The target is a DUF2493 domain-containing protein.

Target sequence: MAPFRVVIAGSRQFSDFGLLCERLDALLANKLAQGFEVVVLSGACRGADALGERYAQERGFAVERFPAEWAAFGRSAGPVRNRSMAQACDAAVVFWDGVSRGTANMVSEAQAAGKPVRVVRV

Starting minibinder sequence: QLGKYNFKVIITDKNGKEDYLYFTAEVEAEESGPPSFYDPDTGNTYEFDPSSPGLSLKTYKALVAKQLAKI

This is the structural model for those sequences.
Amino acid sequence: MAPFRVVIAGSRQFSDFGLLCERLDALLANKLAQGFEVVVLSGACRGADALGERYAQERGFAVERFPAEWAAFGRSAGPVRNRSMAQACDAAVVFWDGVSRGTANMVSEAQAAGKPVRVVRV
Amino acid sequence: QLGKYNFKVIITDKNGKEDYLYFTAEVEAEESGPPSFYDPDTGNTYEFDPSSPGLSLKTYKALVAKQLAKI
């Protein structure tokens, strides 16, 4: 069973689990029909990250967490973590309010790594 | 000119709901405006951000199809 590794990320204020489920179910439908094993990559923050982990739990998908390493990287910890997720993933789905700089960085890192990114504006 | 370019696409479904698709692709850029096109099979309309490189409509359609197969 081939893995399909998807980043689910977004703003720390994002709380709409119904929207997240609706969008992720639609986006992953073909991958699941093709027999892929979905693995959710999470930055382990509150908000969209936490809801993405909940989504994985409810659907029986594995979760891989990428917590920021503040002691090692200081204020670069978030961007370094996002780069690691981008390199590890097959695609990213991002719930972005249009202003969060951390969320914008996730999009930029995934795009730089040559990975497709779906952005749901919220 | 052959190069690696960033793309941003607005995807509007049949109900008017919008998503954005970001990707990078290596293409031979031309001088043309970014297109908008409709796919009757899905009911989606695709609009490329004005910052996108100029390409033929056929190439834009192929790029979108390739990226949609990924996510």
């Amino acid at each position: 069973m081939a893995p399909f590794r998807v980043v689910i990320a977004g703003s720390r204020q994002f709380s709409d689990f119904g929207l997240l489920c609706e969008r992720l179910d639609a986006l992953l439908a073909n991958k699941l029909a093709q027999g892929f094993e979905v693995v959710v990559l999470s930055g382990a923050c509150r908000g969209a990250d936490a809801l993405g982990e909940r989504y994985a739990q409810e659907r029986g998908f594995a979760v891989e967490r990428f917590p920021a390493e503040w002691a090692a990287f200081g204020r670069s910890a978030g961007p370094v973590r996002n780069r690691s997720m981008a390199q590890a993933c097959d695609a990213a789905v991002v719930f972005w309010d249009g202003v969060s700089r951390g969320t914008a960085n996730m999009v930029s890192e995934a795009q730089a790594a040559g990975k497709p990114v779906r952005v749901v504006r919220v | 000119q052959l190069g690696k370019y960033n793309f941003k696409v607005i995807i509007t479904d049949k109900n008017g709901k919008e998503d954005y698709l970001y990707f990078t692709a290596e293409v031979e850029a031309e001088e043309s405006g970014p297109p908008s096109f409709y796919d009757p099979d899905t009911g989606n309309t695709y609009e490329f951000d004005p910052s996108s490189p100029g390409l033929s409509l056929k190439t834009y359609k192929a790029l979108v199809a390739k990226q949609l197969a990924k996510i």

All structures and binding outcomes here were predicted from modeled complexes, and none was measured.

The first step changed Leu21 to Lys in the binder's second strand, and was predicted to destabilize the complex greatly relative to the starting design, the initial reference. Leu21 had rested against target Arg118, whereas the variant could not be placed reliably. A positive charge beside that arginine was a plausible cause.

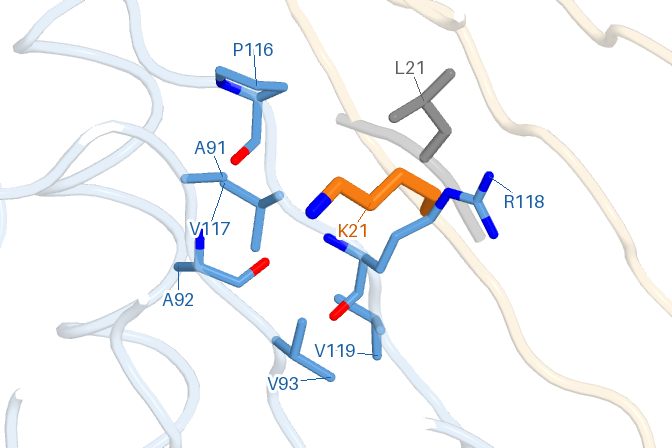
Leu21 to Lys laid onto the earlier pose, with the old side chain gray, the new one orange and target residues, including Val117 and Arg118, blue. Throughout, dashed lines are the polar contacts of just the one model drawn; the discussion ignores those that don't recur across predictions.

Changing Phe7 to Leu in the binder's first strand was inferior by the score. Both residues made a backbone hydrogen bond to target Gln111, so the contacts did not explain the loss.

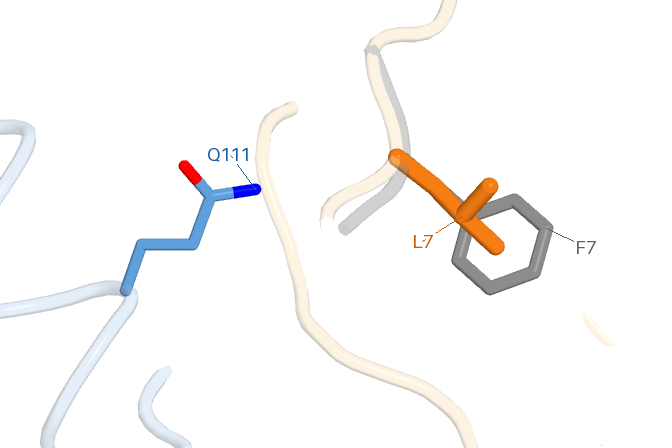
Phe7 to Leu beside target Gln111.

The next step paired Leu21 to Val with Ala29 to Asp, and the result was far inferior by the score. Binder Ala29 sat in a loop without lasting target contact, and the variant had no dependable pose. Valine may have been too short to replace leucine against target Arg118, but the two substitutions could not be separated.

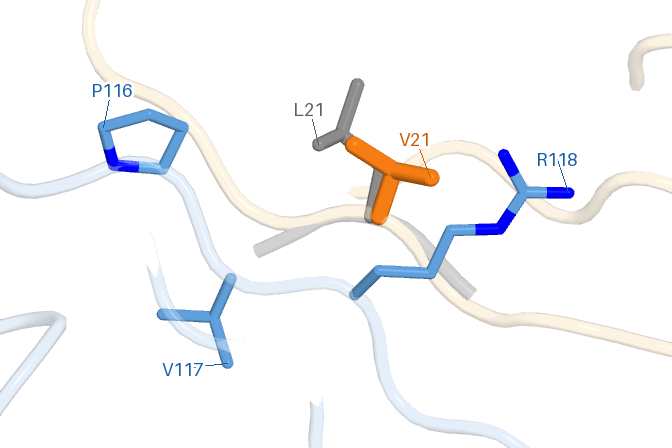
Leu21 to Val with target Pro116, Val117 and Arg118.

Asp19 to Tyr and Leu21 to Tyr, both in the binder's second strand, were together predicted to destabilize the complex severely. Asp19 had formed salt bridges with target Arg23 and Arg118, which a neutral tyrosine cannot do. Lost charge pairing or crowding by the rings could have contributed, though the model was too uncertain to show either.

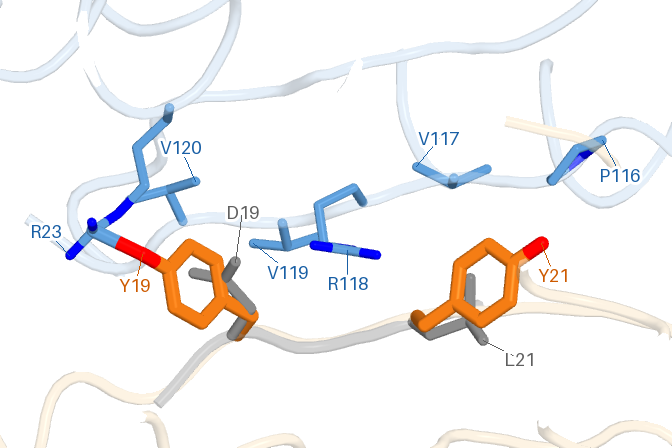
Asp19 to Tyr and Leu21 to Tyr near target Arg23, Arg118 and Val120.

A large predicted destabilization followed from Ile11 to Arg in the binder's first strand. The isoleucine had packed against target Arg118, and no trustworthy arrangement emerged without it. As with lysine at binder position 21, the likely problem was exchanging a hydrophobic neighbor of that arginine for a like charge.

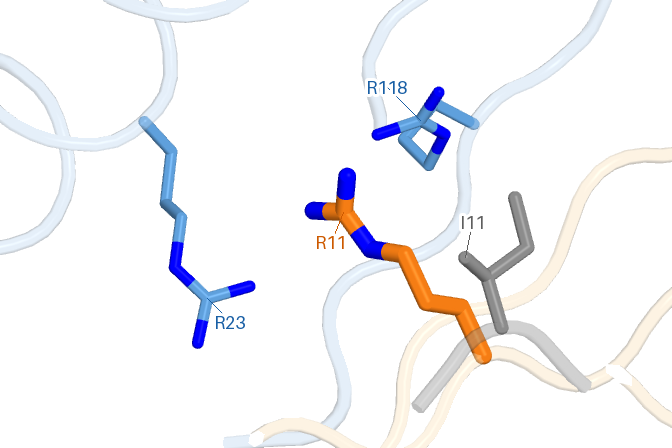
Ile11 to Arg with target Arg23 and Arg118.

Ile11 to Asp, combined with Gln67 to Trp in the binder's C-terminal loop, was also far inferior by the score. Gln67 had only grazed target Pro116, and the variant's placement was uncertain. Since both charges had now fared badly at position 11, hydrophobic packing on target Arg118 seemed important there, although the tryptophan may have shared the blame.

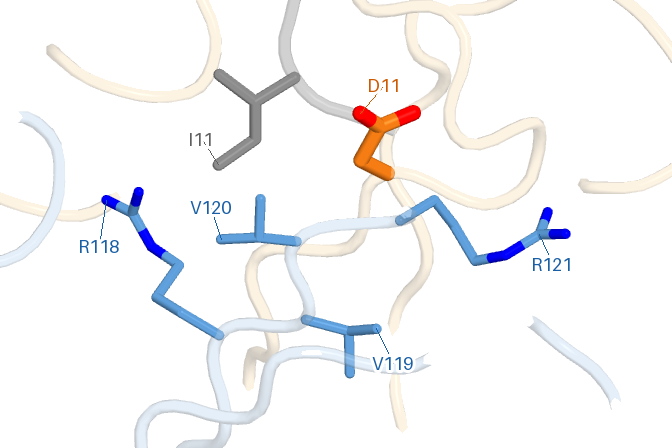
Ile11 to Asp laid onto the earlier pose, near target Arg118 through Arg121.

Swapping two binder aromatics, Phe7 to Tyr and Tyr22 to Phe, was predicted to destabilize the complex. Position 7 lost its backbone hydrogen bond to target Gln111 and only brushed it. In the second strand, Phe22 kept the backbone pairing with target Val117 and the packing on Val107, Gln111 and Val119, but no longer packed on Val117. Either loss could have mattered.

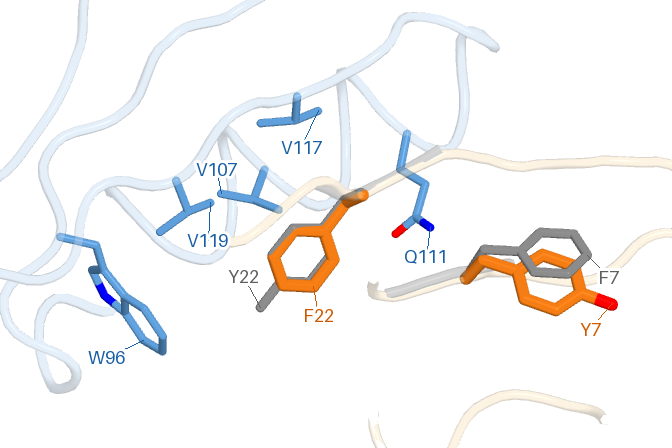
Tyr22 to Phe and Phe7 to Tyr with target Val107, Gln111, Val117 and Val119.

With Asn6 to Lys and Tyr22 to Glu, the design was far inferior to the reference by the score. Asn6, in the binder's first strand, had leaned on target Gln111, and the new contacts could not be read with confidence. Glutamate would be a poor match for the target valines that Tyr22 covered, but its effect was not isolated.

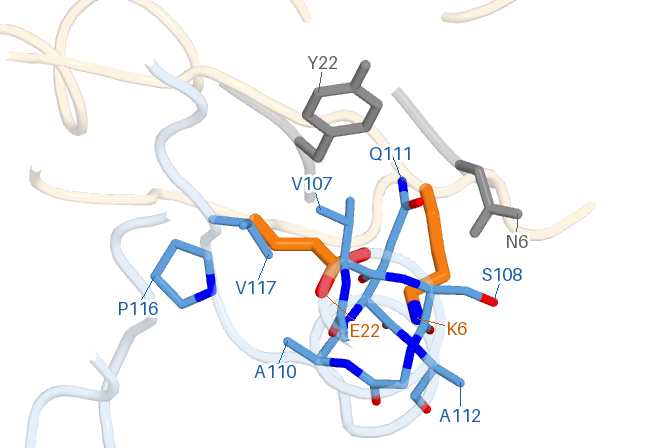
Tyr22 to Glu and Asn6 to Lys laid onto the earlier pose, near target Val107, Gln111 and Val117.

Tyr20 to Asp, in the binder's second strand, was predicted to stabilize the complex and gave the new reference. Aspartate retained the backbone hydrogen bond and packing with target Val119, and formed a salt bridge with target Arg121, where tyrosine had only packed. Binder Glu18 also gained packing and a salt bridge with Arg121. This pair of acids apparently outweighed the new closeness of binder Lys8 to the same positive charge.

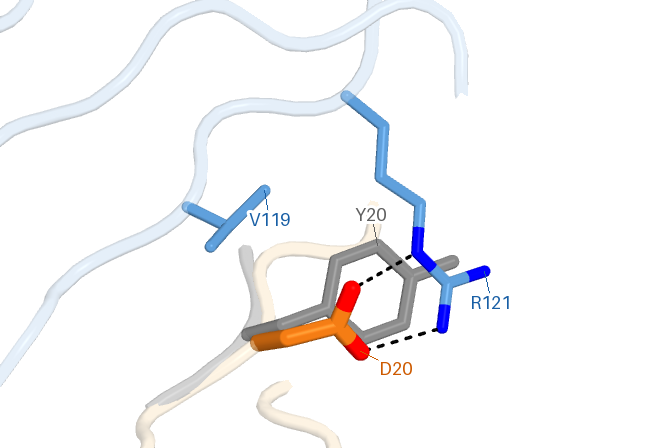
Tyr20 to Asp with target Val119 and Arg121.

On that background, Leu21 to Gly was far inferior by the score. The leucine now made only light contact with target Val117 and Arg118, yet its removal left no reliable pose. Glycine favors strands poorly and offers no side chain, so Leu21 may have supported the binder's own structure as well as the interface.

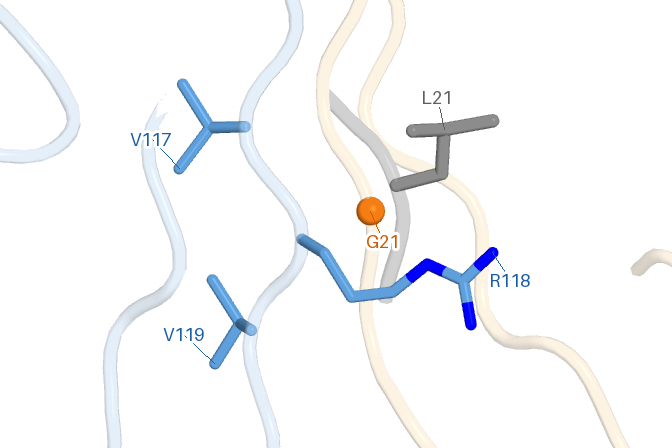
Leu21 to Gly laid onto the earlier pose, beside target Val117, Arg118 and Val119.

At the binder's C terminus, Ile71 to Gln was predicted to destabilize the complex. Isoleucine had packed on target Phe4, Ala91, Val93, Pro116 and Arg118, with a backbone hydrogen bond to Arg118. Glutamine merely skimmed this area, probably because a polar amide suited the largely hydrophobic patch poorly. New packing by binder Ile11 on target Arg118, and by binder Asp19 on target Val120, did not compensate.

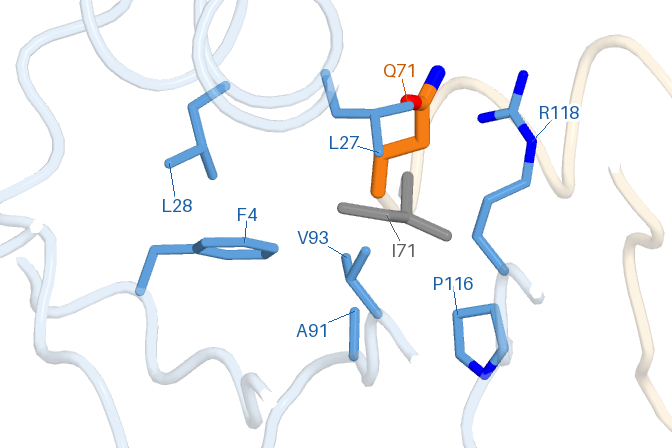
Ile71 to Gln among target Phe4, Leu27, Ala91, Val93 and Arg118.

The substitution of Asp20 to Thr proved inferior by the score. The backbone bond to target Val119 survived, but the packing there and the salt bridge to target Arg121 disappeared. Binder Glu18 also stopped packing on Arg121, and binder Phe7 lost its bond to target Gln111. This supported the idea that the acidic side chain added something beyond strand pairing.

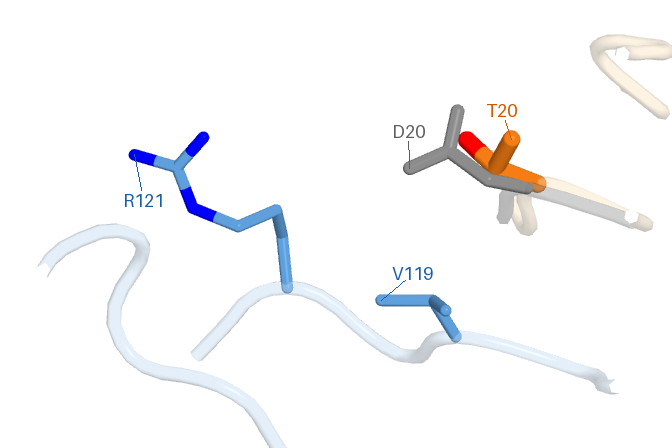
Asp20 to Thr with target Val119 and Arg121.

Phe7 to Val left the score essentially unchanged and was not carried forward. The backbone hydrogen bond to target Gln111 persisted, and binder Thr24 gained packing on that residue. An aromatic ring thus seemed dispensable here, though the contacts did not clearly explain why leucine had fared worse in the earlier background.

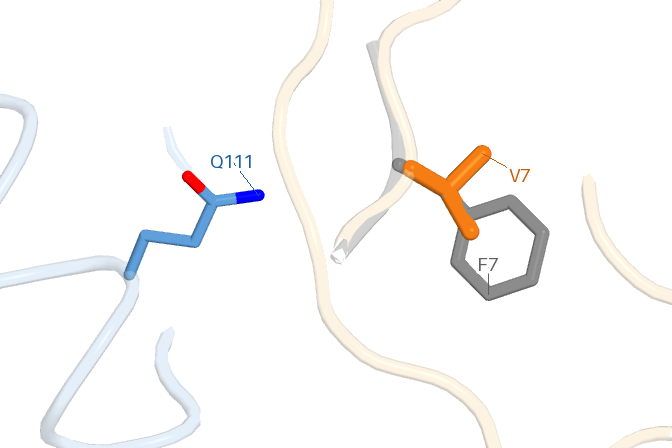
Phe7 to Val beside target Gln111.

In the binder's C-terminal loop, Lys70 to Asn was superior by the score and was kept in the reference. Lysine had packed on target Pro116, whereas asparagine packed against and hydrogen-bonded to target Lys31, plausibly an easier partner for a neutral amide. Binder Phe23 picked up Pro116, and binder Leu68 gained a backbone hydrogen bond to target Asn30. Meanwhile, backbone bonds were lost from binder Phe7 and Phe23 to target Gln111, and from binder Ala69 to Lys31.

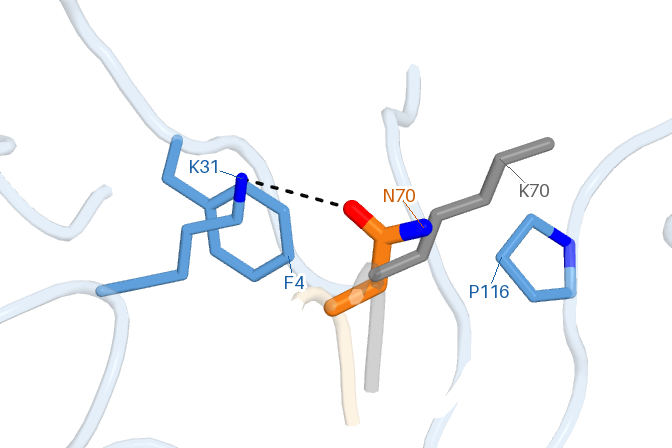
Lys70 to Asn with target Phe4, Lys31 and Pro116.

A step combining Asp20 to Glu with Gln67 to Glu was predicted to destabilize the complex. Glu20 kept the backbone bond to target Val119 and the salt bridge to target Arg121, but stopped packing on Val119, and binder Glu18 lost its hold on Arg121. Position 67 still only grazed target Pro116, on which binder Asn70 now packed. The longer acid may have disturbed the arrangement around Arg121, although it was not tested alone.

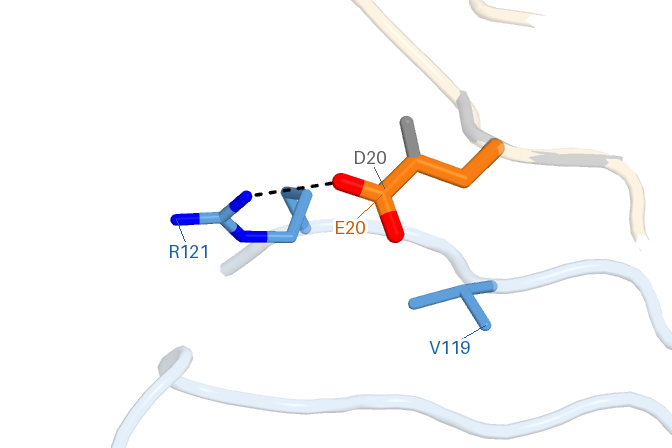
Asp20 to Glu with target Val119 and Arg121.

Leu68 to Ile together with Asn70 to Val was superior by the score, and both substitutions entered the reference. Val70 traded the contacts with target Lys31 for packing on target Leu27 and Pro116. Ile68 lost the backbone bond to target Asn30 and lightly touched Pro116, while binder Ile71 stopped packing on target Val117. Hydrophobic contact at position 70 was a reasonable explanation, but the gain belonged to the pair.

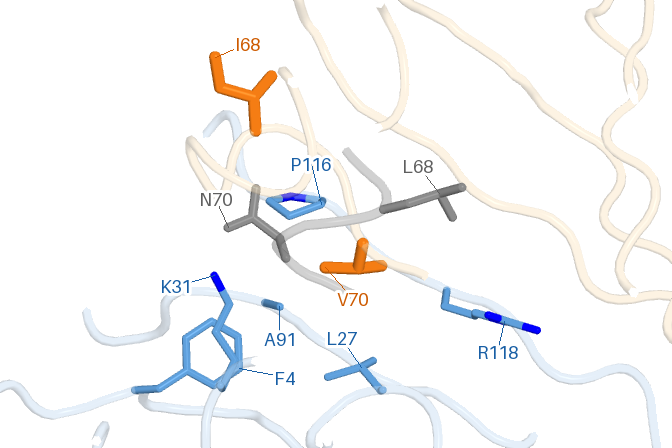
Asn70 to Val and Leu68 to Ile near target Leu27, Lys31 and Pro116.

Lys4 to Leu, in the binder's first strand, was predicted to destabilize the complex strongly. Neither residue had a persistent contact with the target, so the interface offered no explanation. An effect on the binder's own fold was one possibility.

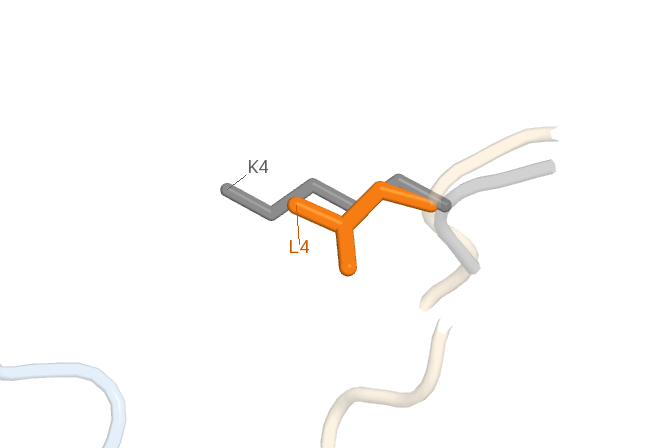
Lys4 to Leu, with no target residue close enough to be drawn.

Changing Ile71 to Leu gave a design that was inferior by the score. In this reference, Ile71 contributed a backbone hydrogen bond to target Arg118. Leucine kept it and added packing on target Phe4, Leu27, Ala91 and Val93. The contacts therefore did not account for the result, a reminder that extra packing need not improve a prediction.

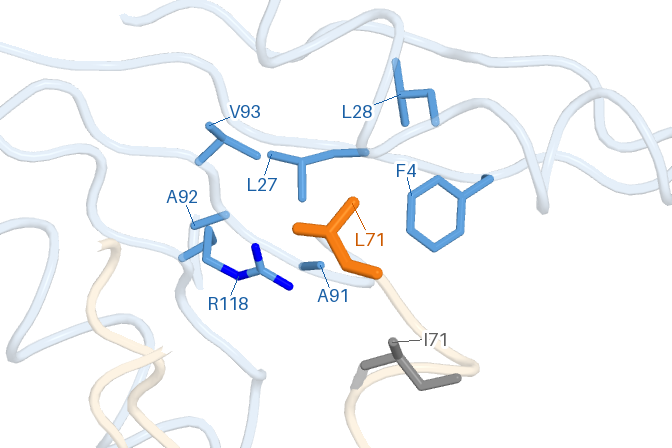
Ile71 to Leu, with the old binder laid onto the new pose, among target Phe4, Leu27, Ala91 and Val93.

Ala69 to Ile, in the same binder loop, was about level with the reference by the score and was not adopted. Alanine had brushed target Pro116, while isoleucine had no consistent partner. Binder Gln67 gained a hydrogen bond to target Gln34, and binder Val70 and Ile71 gained packing on target Lys31 and Leu27, respectively, without evident net benefit.

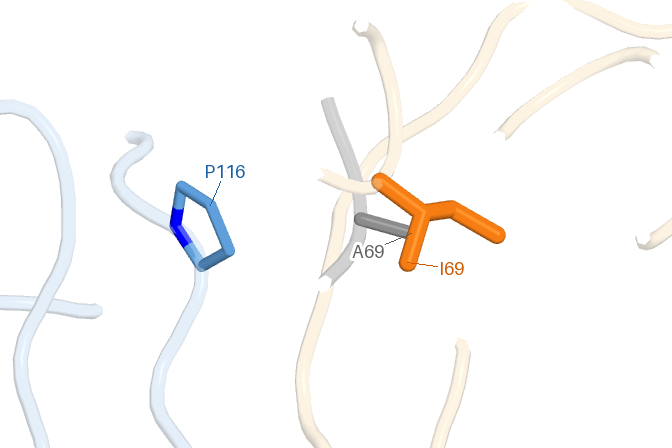
Ala69 to Ile beside target Pro116.

The best design overall carried Tyr20 to Asp, Leu68 to Ile and Lys70 to Val, the last by way of Asn. It was far superior to the start by the score, and its interface was modeled with confidence.

Final sequence: QLGKYNFKVIITDKNGKEDDLYFTAEVEAEESGPPSFYDPDTGNTYEFDPSSPGLSLKTYKALVAKQIAVI

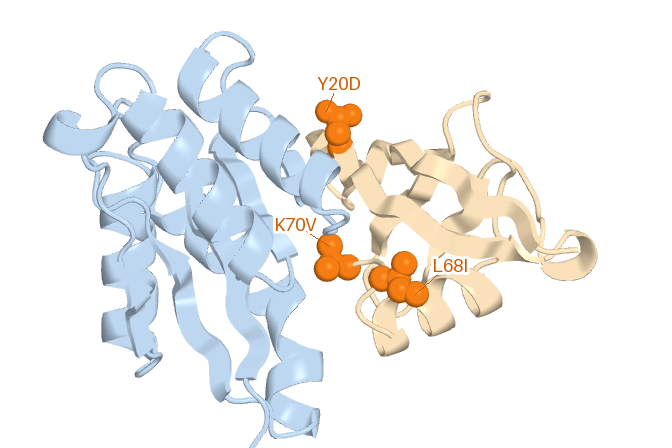
The whole final complex, with the target pale blue, the binder pale orange and side chains that differ from the start as orange spheres.

For this target, the predictions favored a binder strand that paired through the backbones of Asp20 and Tyr22 with target Val119 and Val117, and offered acids to the surrounding arginines. Binder Glu18 and Asp20 met target Arg121, binder Asp19 met target Arg23 and Arg118, and binder Asp13, from the neighboring strand, also met Arg23. At position 20, aspartate fared better than tyrosine, threonine or a double substitution containing glutamate.

The predictions also favored nonpolar packing, with binder Ile11 and Leu21 against target Arg118, binder Tyr22 across target Gln111, Val117 and Val119, and binder Phe23 on target Pro116. The binder's tail did best with Ile68, a small hydrophobic Val70 on target Leu27 and Pro116, and isoleucine rather than glutamine or leucine at position 71. The models argued against putting a charge at binder position 11, replacing Leu21, or assuming that a residue away from the interface, such as Lys4, was free to change. Replacing binder Asp19 or Tyr22 also looked risky, though each was only altered alongside another substitution.